The target is an antibiotic biosynthesis monooxygenase from Desulfobacterales.

Target sequence: MVGLELRILLEKEKRKEFLQAFDLLSKPQDKNDACVQKTLYENVGEDGRFIWVERWKDLKALKNYLISDHYRSLLGVIEVLGELEDMQLVEFKASFDH

Starting antibody Fv, with heavy (HC) and light (LC) chains each numbered sequentially: VH: EVQLVESGGGLVQPGGSLRLSCAASGFTGVLYNVHWVRQAPGKGLEWVARIIYQAGSPRYADSVKGRFTISADTSKNTAYLQMNSLRAEDTAVYYCSRRTNINNKISAVWGQGTLVTVSS VL: DIQMTQSPSSLSASVGDRVTITCRASQDITNELAWYQQKPGKAPKLLIYSASSLQSGVPSRFSGSRSGTDFTLTISSLQPEDFATYYCQQYRRSPWTFGQGTKVEIK

Backbone model:
């Protein structure tokens, strides 16, 4: 199982709008269950920082997603509401998550 | 341990072009973010550009917009800085850097630098 | 763009001295400031991140602090290997910007 981590910086006045966008974009639209989970973390104590995490079955499915229109739409929302600071692909192990 | 190695520097005439490479080794993942920072002789550090692979538009310093293009080839774990319309003020040591945010700890990896000299 | 005003531009000090270097950001950058050490012919080395967090492997004589948009790097007891140029960097917003540097020289 593999993950996508997006580190996002928002201006304070964009937080509410961003949370609404996450809610809309995290809903399943894929008839294939290759994307297992989408989660949004907010960094407590660091103003406006978020981590958007997606869990995928395997790297092939994730790579296909990264060239998809859905992923481009996600990036577009991030660029309108804030700034993407970093992106990482991670391998999930049984007892440890990055 | 991650190591970054820059290459492609050299002497070039004003108006010329040069492509810098930033190759990663000892890296178990894919190189997804790269920054270029330069330092003119006897001067301070100047951020030049960054790319986050498959994530948004690249970003550039105003001093290089329209002349420099940053790109990446993740199959080779290498980032590139294409420098066109070079000027004397682009003479500098060019460093690539990768920053990571693991468990809210920021770590920085810098290459050793490659010298670009723009002179007649 | 966020301007970083670093001072002093140079200083002379003896081994054992306490050294203080300051940076002021032109606007709020929260705690998103780093300090670097650079020796001639070498790449910059990260010392401090998030204004006050010590990078792994950096001696505890280095410390950083923040008061609003004013940031301070302190070397509590200068050692021979600390003679170098020091830079601050904000990473709150692109373009990332650096202070102009502080050269610490032997007295």
């Amino acid at each position: 199982m593999v993950g996508l981590e997006l580190r996002i910086l928002l201006e304070k006045e964009k937080r509410k709008e961003f949370l609404q966008a996450f809610d809309l974009l995290s809903k399943p639209q894929d008839k294939n269950d290759a994307c297992v989970q989408k989660t949004l973390y907010e960094n407590v104590g660091e103003d406006g920082r978020f981590i958007w995490v997606e869990r995928w079955k395997d790297l092939k499915a994730l790579k296909n997603y990264l060239i998809s229109d859905h992923y481009r739409s996600l990036l577009g929302v991030i660029e309108v509401l804030g700034e993407l600071e970093d992106m990482q692909l991670v391998e999930f192990k049984a007892s440890f998550d990055h | 341990e991650v190591q970054l190695v820059e290459s492609g520097g050299g002497l070039v005439q004003p108006g010329g072009s040069l492509r810098l490479s930033c190759a990663a080794s000892g890296f178990t993942g894919v190189l997804y973010n790269v920054h270029w920072v330069r330092q003119a002789p006897g001067k301070g550090l100047e951020w030049v550009a960054r790319i986050i692979y498959q994530a948004g538009s690249p970003r550039y310093a105003d001093s290089v917009k329209g002349r420099f293009t940053i790109s990446a080839d993740t199959s080779k774990n290498t980032a590139y800085l294409q420098m066109n319309s070079l000027r004397a003020e682009d003479t500098a040591v060019y460093y690539c850097s990768r920053r990571t945010n693991i468990n809210n700890k920021i770590s920085a990896v810098w290459g050793q630098g490659t010298l670009v000299t723009v002179s007649s | 763009d966020i301007q970083m005003t670093q001072s002093p531009s140079s200083l002379s000090a003896s081994v054992g001295d306490r050294v203080t270097i300051t940076c002021r950001a032109s606007q709020d950058i929260t705690n998103e400031l780093a300090w670097y050490q650079q020796k001639p012919g070498k790449a910059p080395k990260l010392l401090i991140y998030s204004a006050s967090s010590l990078q792994s492997g950096v001696p505890s004589r280095f410390s950083g602090s923040r008061s609003g948009t004013d940031f301070t790097l302190t070397i509590s007891s200068l050692q021979p290997e600390d003679f170098a140029t020091y830079y601050c960097q904000q990473y709150r917003r692109s373009p990332w910007t650096f202070g102009q540097g502080t050269k610490v020289e032997i007295k």

Nothing here is measured: all structures and binding effects are computed predictions.

## Step 1: Three heavy-chain loops

We begin with HC Y32D, A55R and R99N. HC Y32 packs against target strand residues M87 and L89, while A55 grazes target Y71, L75, L84 and M87, and R99 brushes target D86. In this model, the substitutions appear to weaken binding, so the starting design remains the parent. No reliable pose emerges. Placing charges beside hydrophobic side chains may be costly, but the three effects cannot be separated.

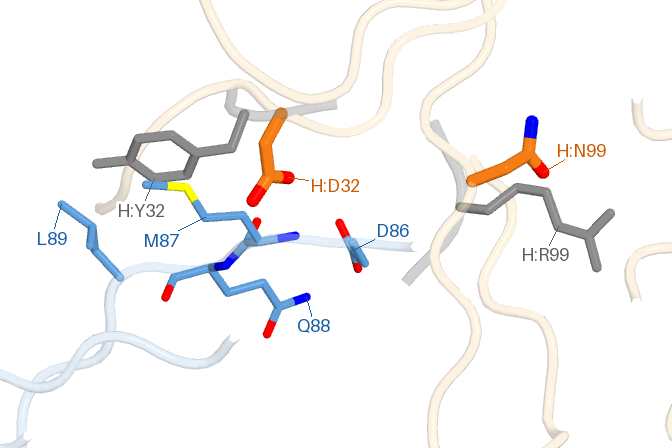
HC Y32D and R99N, laid onto the parent's pose near target D86, M87, Q88 and L89, with old side chains gray, new ones orange and target residues blue. The close-ups each come from a single predicted structure, whose polar contacts are dashed; only those that persist from model to model count as bonds in the text.

## Step 2: CDR-H2 and CDR-L3

Next come HC Y53R, LC R92D and LC S94M. LC R92 hydrogen-bonds to the target D47 backbone; HC Y53 and LC S94 only skim target M87 and E83, respectively. In simulations, the variant is predicted to bind far less favorably than the parent and is dropped. Its pose is uncertain, though an aspartate near target D47 could be repelled.

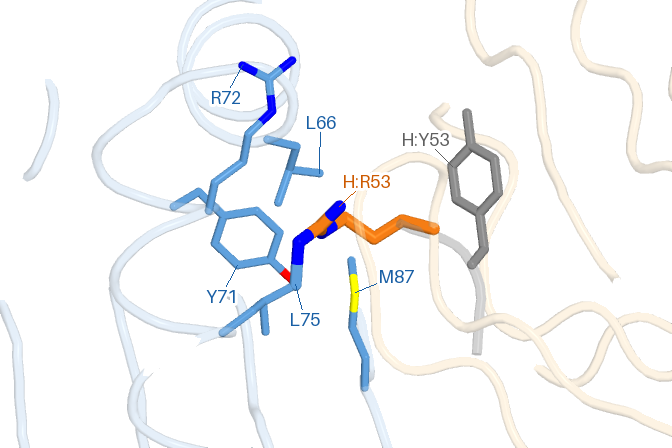
HC Y53R with target L66, Y71, R72, L75 and M87.

## Step 3: Both CDR3 loops

HC N101V replaces a residue resting on target R7, while LC R92K and S94R change residues that touch target D47 and E83, respectively. Following these substitutions, predicted binding is weaker, and the parent stays. With no dependable pose, the cause is unclear.

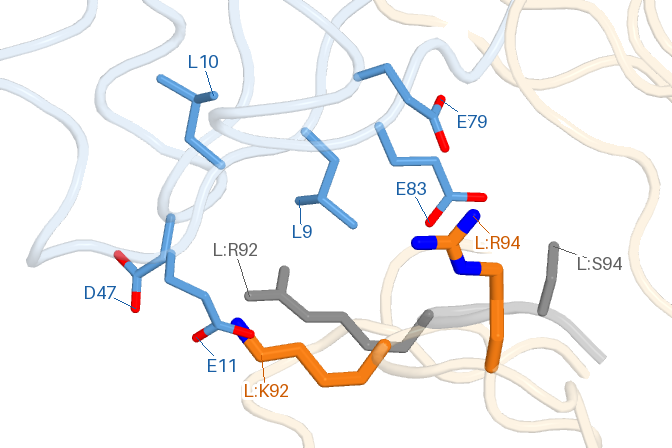
LC R92K and S94R with target L9, D47, E79 and E83.

## Step 4: HC 52 and 53

HC I52L and Y53F change neighbors in CDR-H2. I52 lies against target L84, D86 and M87, and Y53 hardly reaches M87. Set against the parent, the variant is predicted to bind tighter, and both substitutions carry forward. HC L52 packs on target L84 and M87, while F53 has no lasting contact. Leucine's different branching may fit better, but the contacts show no obvious gain.

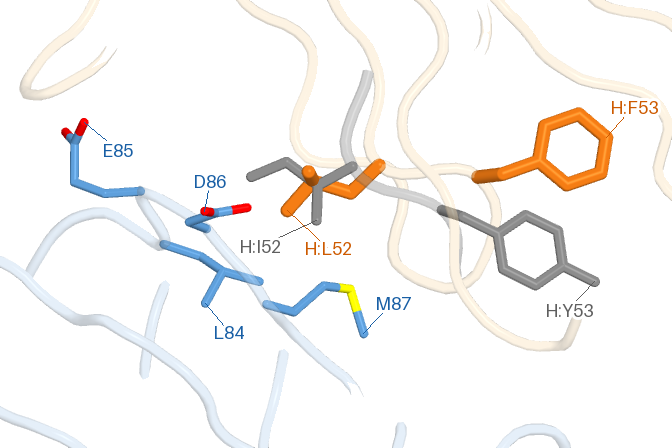
HC I52L and Y53F with target L84, E85, D86 and M87.

## Step 5: HC 52 and 57

HC L52I restores isoleucine against target L84 and M87, and HC S57Y replaces a serine hydrogen-bonded to the target L84 backbone. The expected effect on affinity is detrimental, so neither is kept. HC I52 regains target D86; Y57 hydrogen-bonds to the backbones of target L75 and E79 and packs on E79 and L84. Added contacts need not help, and either substitution could be responsible.

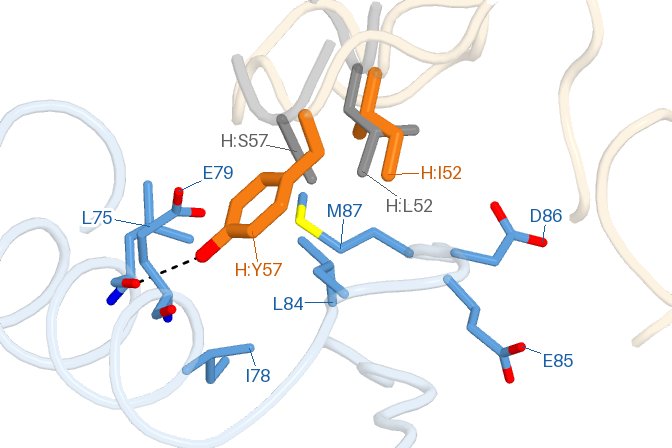
HC L52I and S57Y with target L75, E79, L84 and M87.

## Step 6: HC 100

HC T100L changes a CDR-H3 residue with no stable target contact. For this variant, predicted affinity falls, and the parent stands. The leucine finds no partner either, but HC N101 leaves target Q88 and HC N103 meets target K93, suggesting an indirect effect on the loop.

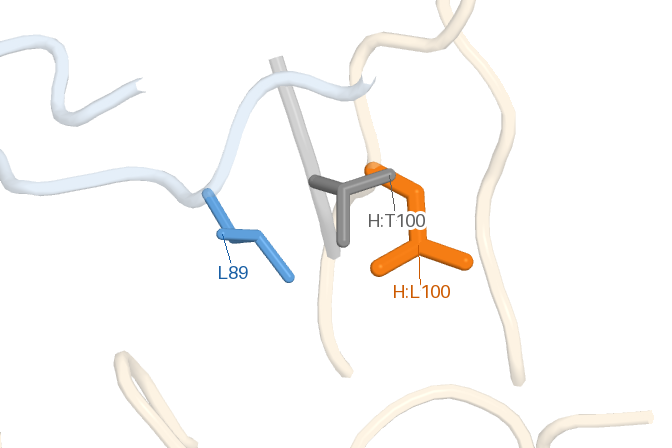
HC T100L near target L89, with the old binder laid onto the new pose.

## Step 7: HC 32

HC Y32F removes the hydroxyl from a CDR-H1 ring that, in the current parent, holds no steady target contact. In this model, the substitution appears to improve binding, and the variant becomes the parent. HC F32 nestles among target L4, M87, Q88 and L89 on the strands and L62 and L66 on a helix. This largely hydrophobic pocket probably favors a ring with no polar group to bury. Elsewhere, LC E32 and R93 gain salt bridges to target R49 and E83, respectively.

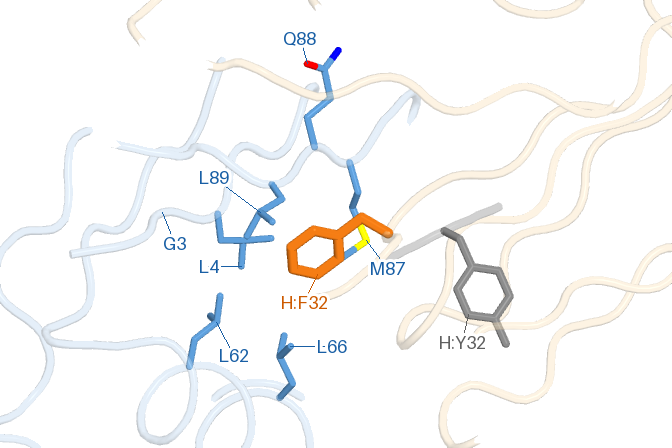
HC Y32F with target L4, L62, L66, M87, Q88 and L89.

## Step 8: LC 32 and 92

Now consider LC E32R and R92Y. E32 forms salt bridges with target R7 and R49. R92 pairs with target E46 and, despite their like charges, packs on and hydrogen-bonds to target R49. In simulations, this variant is predicted to bind less favorably than the parent and is set aside. The pose shifts, and LC Y92 keeps the packing and backbone hydrogen bond to R49. LC R32 reaches E46 but sits near the positive R49, so trading two salt bridges for one plus repulsion may explain the loss.

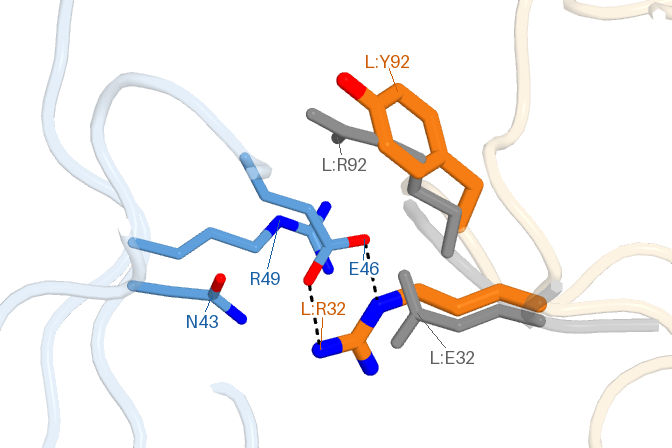
LC E32R and R92Y with target N43, E46 and R49, the old binder laid onto the new pose.

## Step 9: LC 32

LC E32K alone reverses the charge facing target R7 and R49. Following this substitution, modelled binding is much weaker, and the glutamate stays. Both salt bridges vanish, the lysine lies near R7, and LC R93 and S94 lose their bonds to target E83 and E85. This basic patch appears to need an acidic partner.

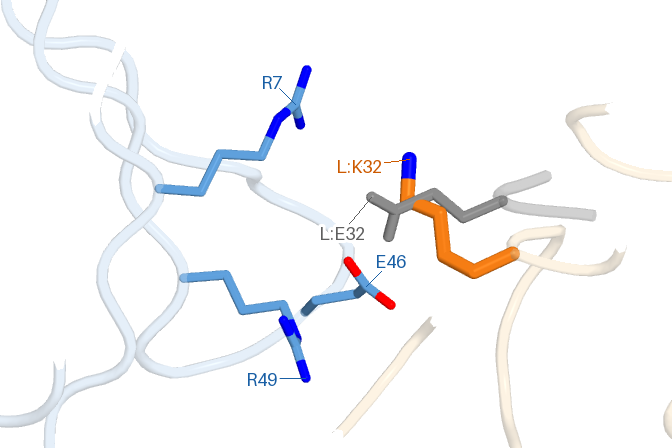
LC E32K with target R7, E46 and R49.

## Step 10: HC 32 and 103

HC F32H changes the ring in the hydrophobic pocket. HC N103L replaces a residue that hydrogen-bonds with the backbones of target E91 and K93. Compared with the parent, the variant is predicted to bind far more weakly and is discarded. No trustworthy pose results. Histidine may be too polar for the pocket, and leucine's side chain cannot hydrogen-bond.

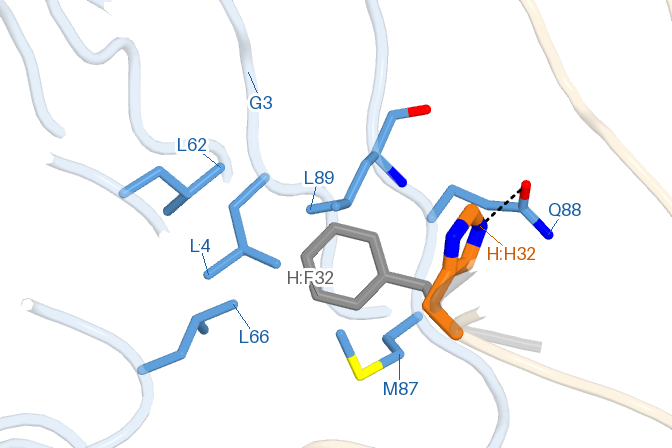
HC F32H with target L4, L62, L66, M87 and L89.

## Step 11: HC 30

HC V30A shortens a side chain that leans on target helix residue K63. The expected effect on affinity is strongly detrimental, so valine remains. Alanine scarcely reaches K63, and the contacts of HC I102 with target E91 and LC R93 with target E83 disappear. Valine's bulk may help seat the whole binder.

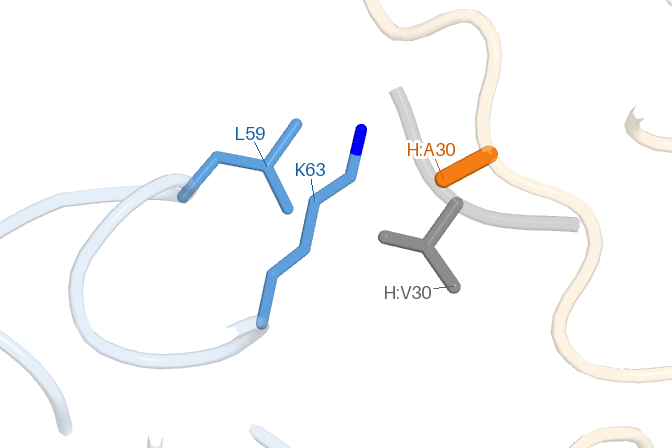
HC V30A with target L59 and K63.

## Step 12: HC 101 and 102

HC N101Y and I102T alter CDR-H3. N101 makes backbone-to-backbone hydrogen bonds with target L89 and E91 and packs on V90; I102 rests on target E91 and K93. For this variant, computed affinity falls, and the parent is retained. HC Y101 lies on target R7 and Q88 instead, T102 loses steady contact, and HC N103 loses its hydrogen bonds. The loop seems to have slipped from the target's strand edge.

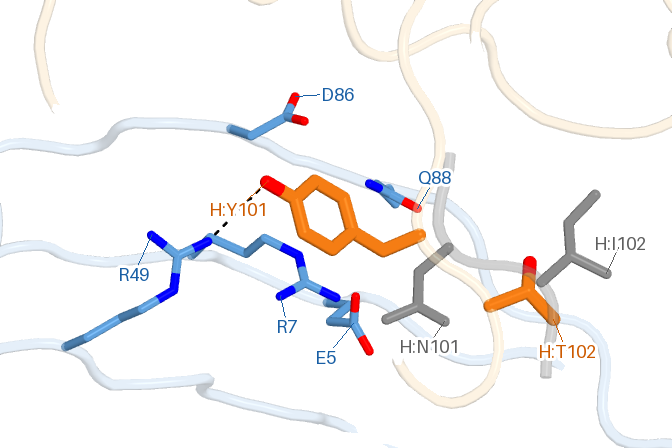
HC N101Y and I102T with target E5, R7 and Q88, the old binder laid onto the new pose.

## Step 13: HC 59, HC 101 and LC 92

This step combines HC R59F, HC N101R and LC R92Y. HC R59 forms salt bridges with target E83 and E85 and hydrogen-bonds to the L84 backbone. HC N101 pairs with the strand edge, and LC R92 contacts target E46 and R49. In this model, the trio appears to strengthen binding, giving a new parent.

HC R101 preserves the backbone pairing and adds a salt bridge to target E5. LC Y92 gives up E46 but holds R49 without repulsion, and HC F59 makes no stable contact. The new bridge and reduced repulsion may outweigh the lost bonds, though no substitution can be credited alone.

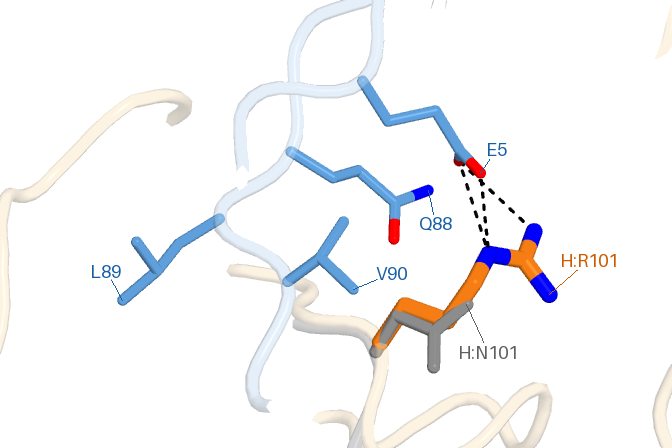
HC N101R with target E5, Q88, L89 and V90.

## Step 14: HC 31, LC 32 and LC 94

Here we have HC L31G, LC E32R and LC S94A. HC L31 has no persistent contact, LC E32 bridges target R7 and R49, and LC S94 hydrogen-bonds to target E85. In simulations, the variant is predicted to bind far less favorably and is not kept. The pose moves: LC R32 again pairs with target E46 beside R49, LC A94 lets go of E85, and HC G31 grazes target M87 and L89. HC F32 also loses part of its pocket, so the damage probably spans both chains.

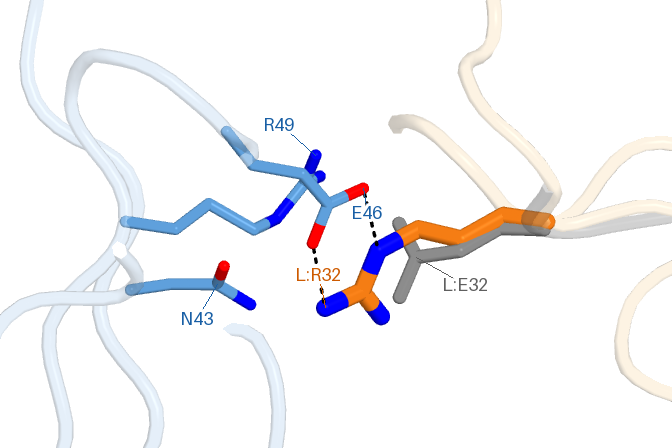
LC E32R with target N43, E46 and R49, the old binder laid onto the new pose.

## Step 15: HC 30, HC 52 and LC 30

The substitutions are HC V30A, HC L52I and LC T30N. HC V30 now packs on target L59 and K63, HC L52 covers target L84, D86 and M87, and LC T30 brushes target N43 and D47. Following these changes, predicted binding is much weaker, and the parent holds. HC I52 keeps the same partners and LC N30 hydrogen-bonds to target E46, but HC A30 only skims target L59. Given step 11, V30A is the likeliest cause.

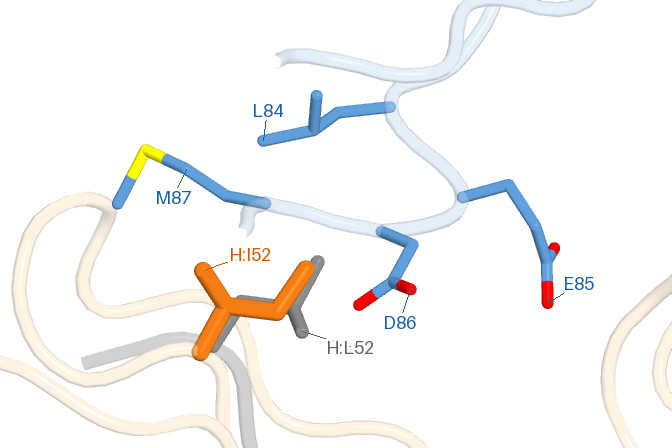
HC L52I with target L84, E85, D86 and M87.

## Step 16: HC 30, 32 and 103

HC V30N, F32I and N103W change the residues touching target L59 and K63, the hydrophobic pocket, and target E91 and K93, respectively. Against the parent, the variant is predicted to bind far more weakly and is dropped. HC N30 hardly meets target K63, and W103 loses the hydrogen bonds. HC I32 keeps target M87, Q88 and L89 but misses L4 and L66, suggesting that it lacks the ring's reach.

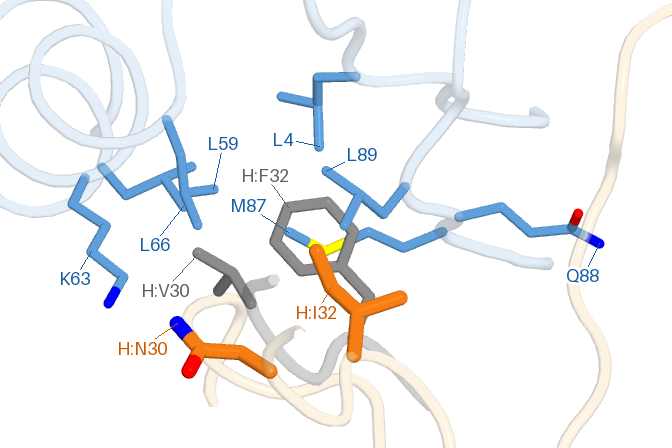
HC V30N and F32I with target L4, L59, K63, L66, M87 and L89.

## Step 17: HC 31 and LC 94

HC L31G and LC S94A return without LC E32R, replacing a leucine with no steady contact and a serine bonded to target E85. The expected effect on affinity is strongly detrimental, leaving the parent unchanged. HC G31 skims target Q88 and L89. LC A94 and W96 both lose hydrogen bonds to E85, and HC R101 loses its backbone bond to target L89. The missing hydroxyl, a more flexible CDR-H1, or both may be responsible.

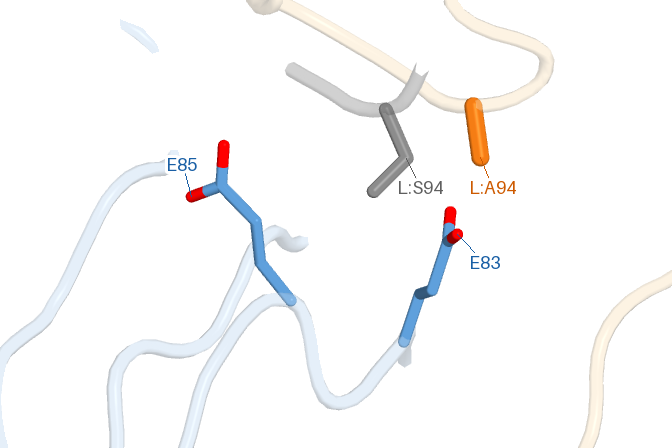
LC S94A with target E83 and E85.

## What the predictions favor

The best design comes from step 13 and carries HC Y32F, I52L, Y53F, R59F and N101R with LC R92Y. It is predicted to bind far better than the start, with moderate confidence in the interface.

Final sequence: VH: EVQLVESGGGLVQPGGSLRLSCAASGFTGVLFNVHWVRQAPGKGLEWVARILFQAGSPFYADSVKGRFTISADTSKNTAYLQMNSLRAEDTAVYYCSRRTRINNKISAVWGQGTLVTVSS VL: DIQMTQSPSSLSASVGDRVTITCRASQDITNELAWYQQKPGKAPKLLIYSASSLQSGVPSRFSGSRSGTDFTLTISSLQPEDFATYYCQQYYRSPWTFGQGTKVEIK

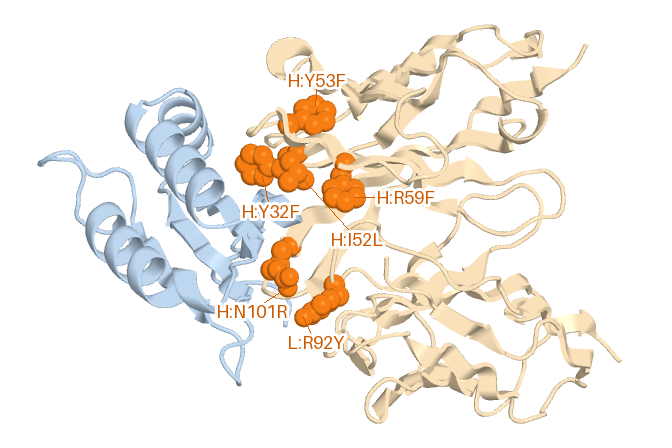
The final complex, with the target pale blue, the binder pale orange and side chains that differ from the start as orange spheres.

The predictions favor hydrophobic packing from the heavy chain: phenylalanine at HC 32 among target L4, L66, M87 and L89, and valine at HC 30 against L59 and K63. HC 101 and 103 pair with the target backbone at L89 and E91, with arginine at 101 also reaching E5. Leucine at HC 52 and tyrosine at LC 92 appear suitable, although neither is tested alone.

On the light chain, the model prefers glutamate at LC 32 for target R7 and R49, and the best design uses LC R93 for target E83 and LC S94 and W96 for E85. The predictions disfavor a positive charge at LC 32, a smaller side chain at HC 30 and leucine at HC 100. Less certain, because they come from combined substitutions, are the warnings against polar or non-aromatic residues at HC 32 and against losing the hydrogen bonds of HC N103 and LC S94.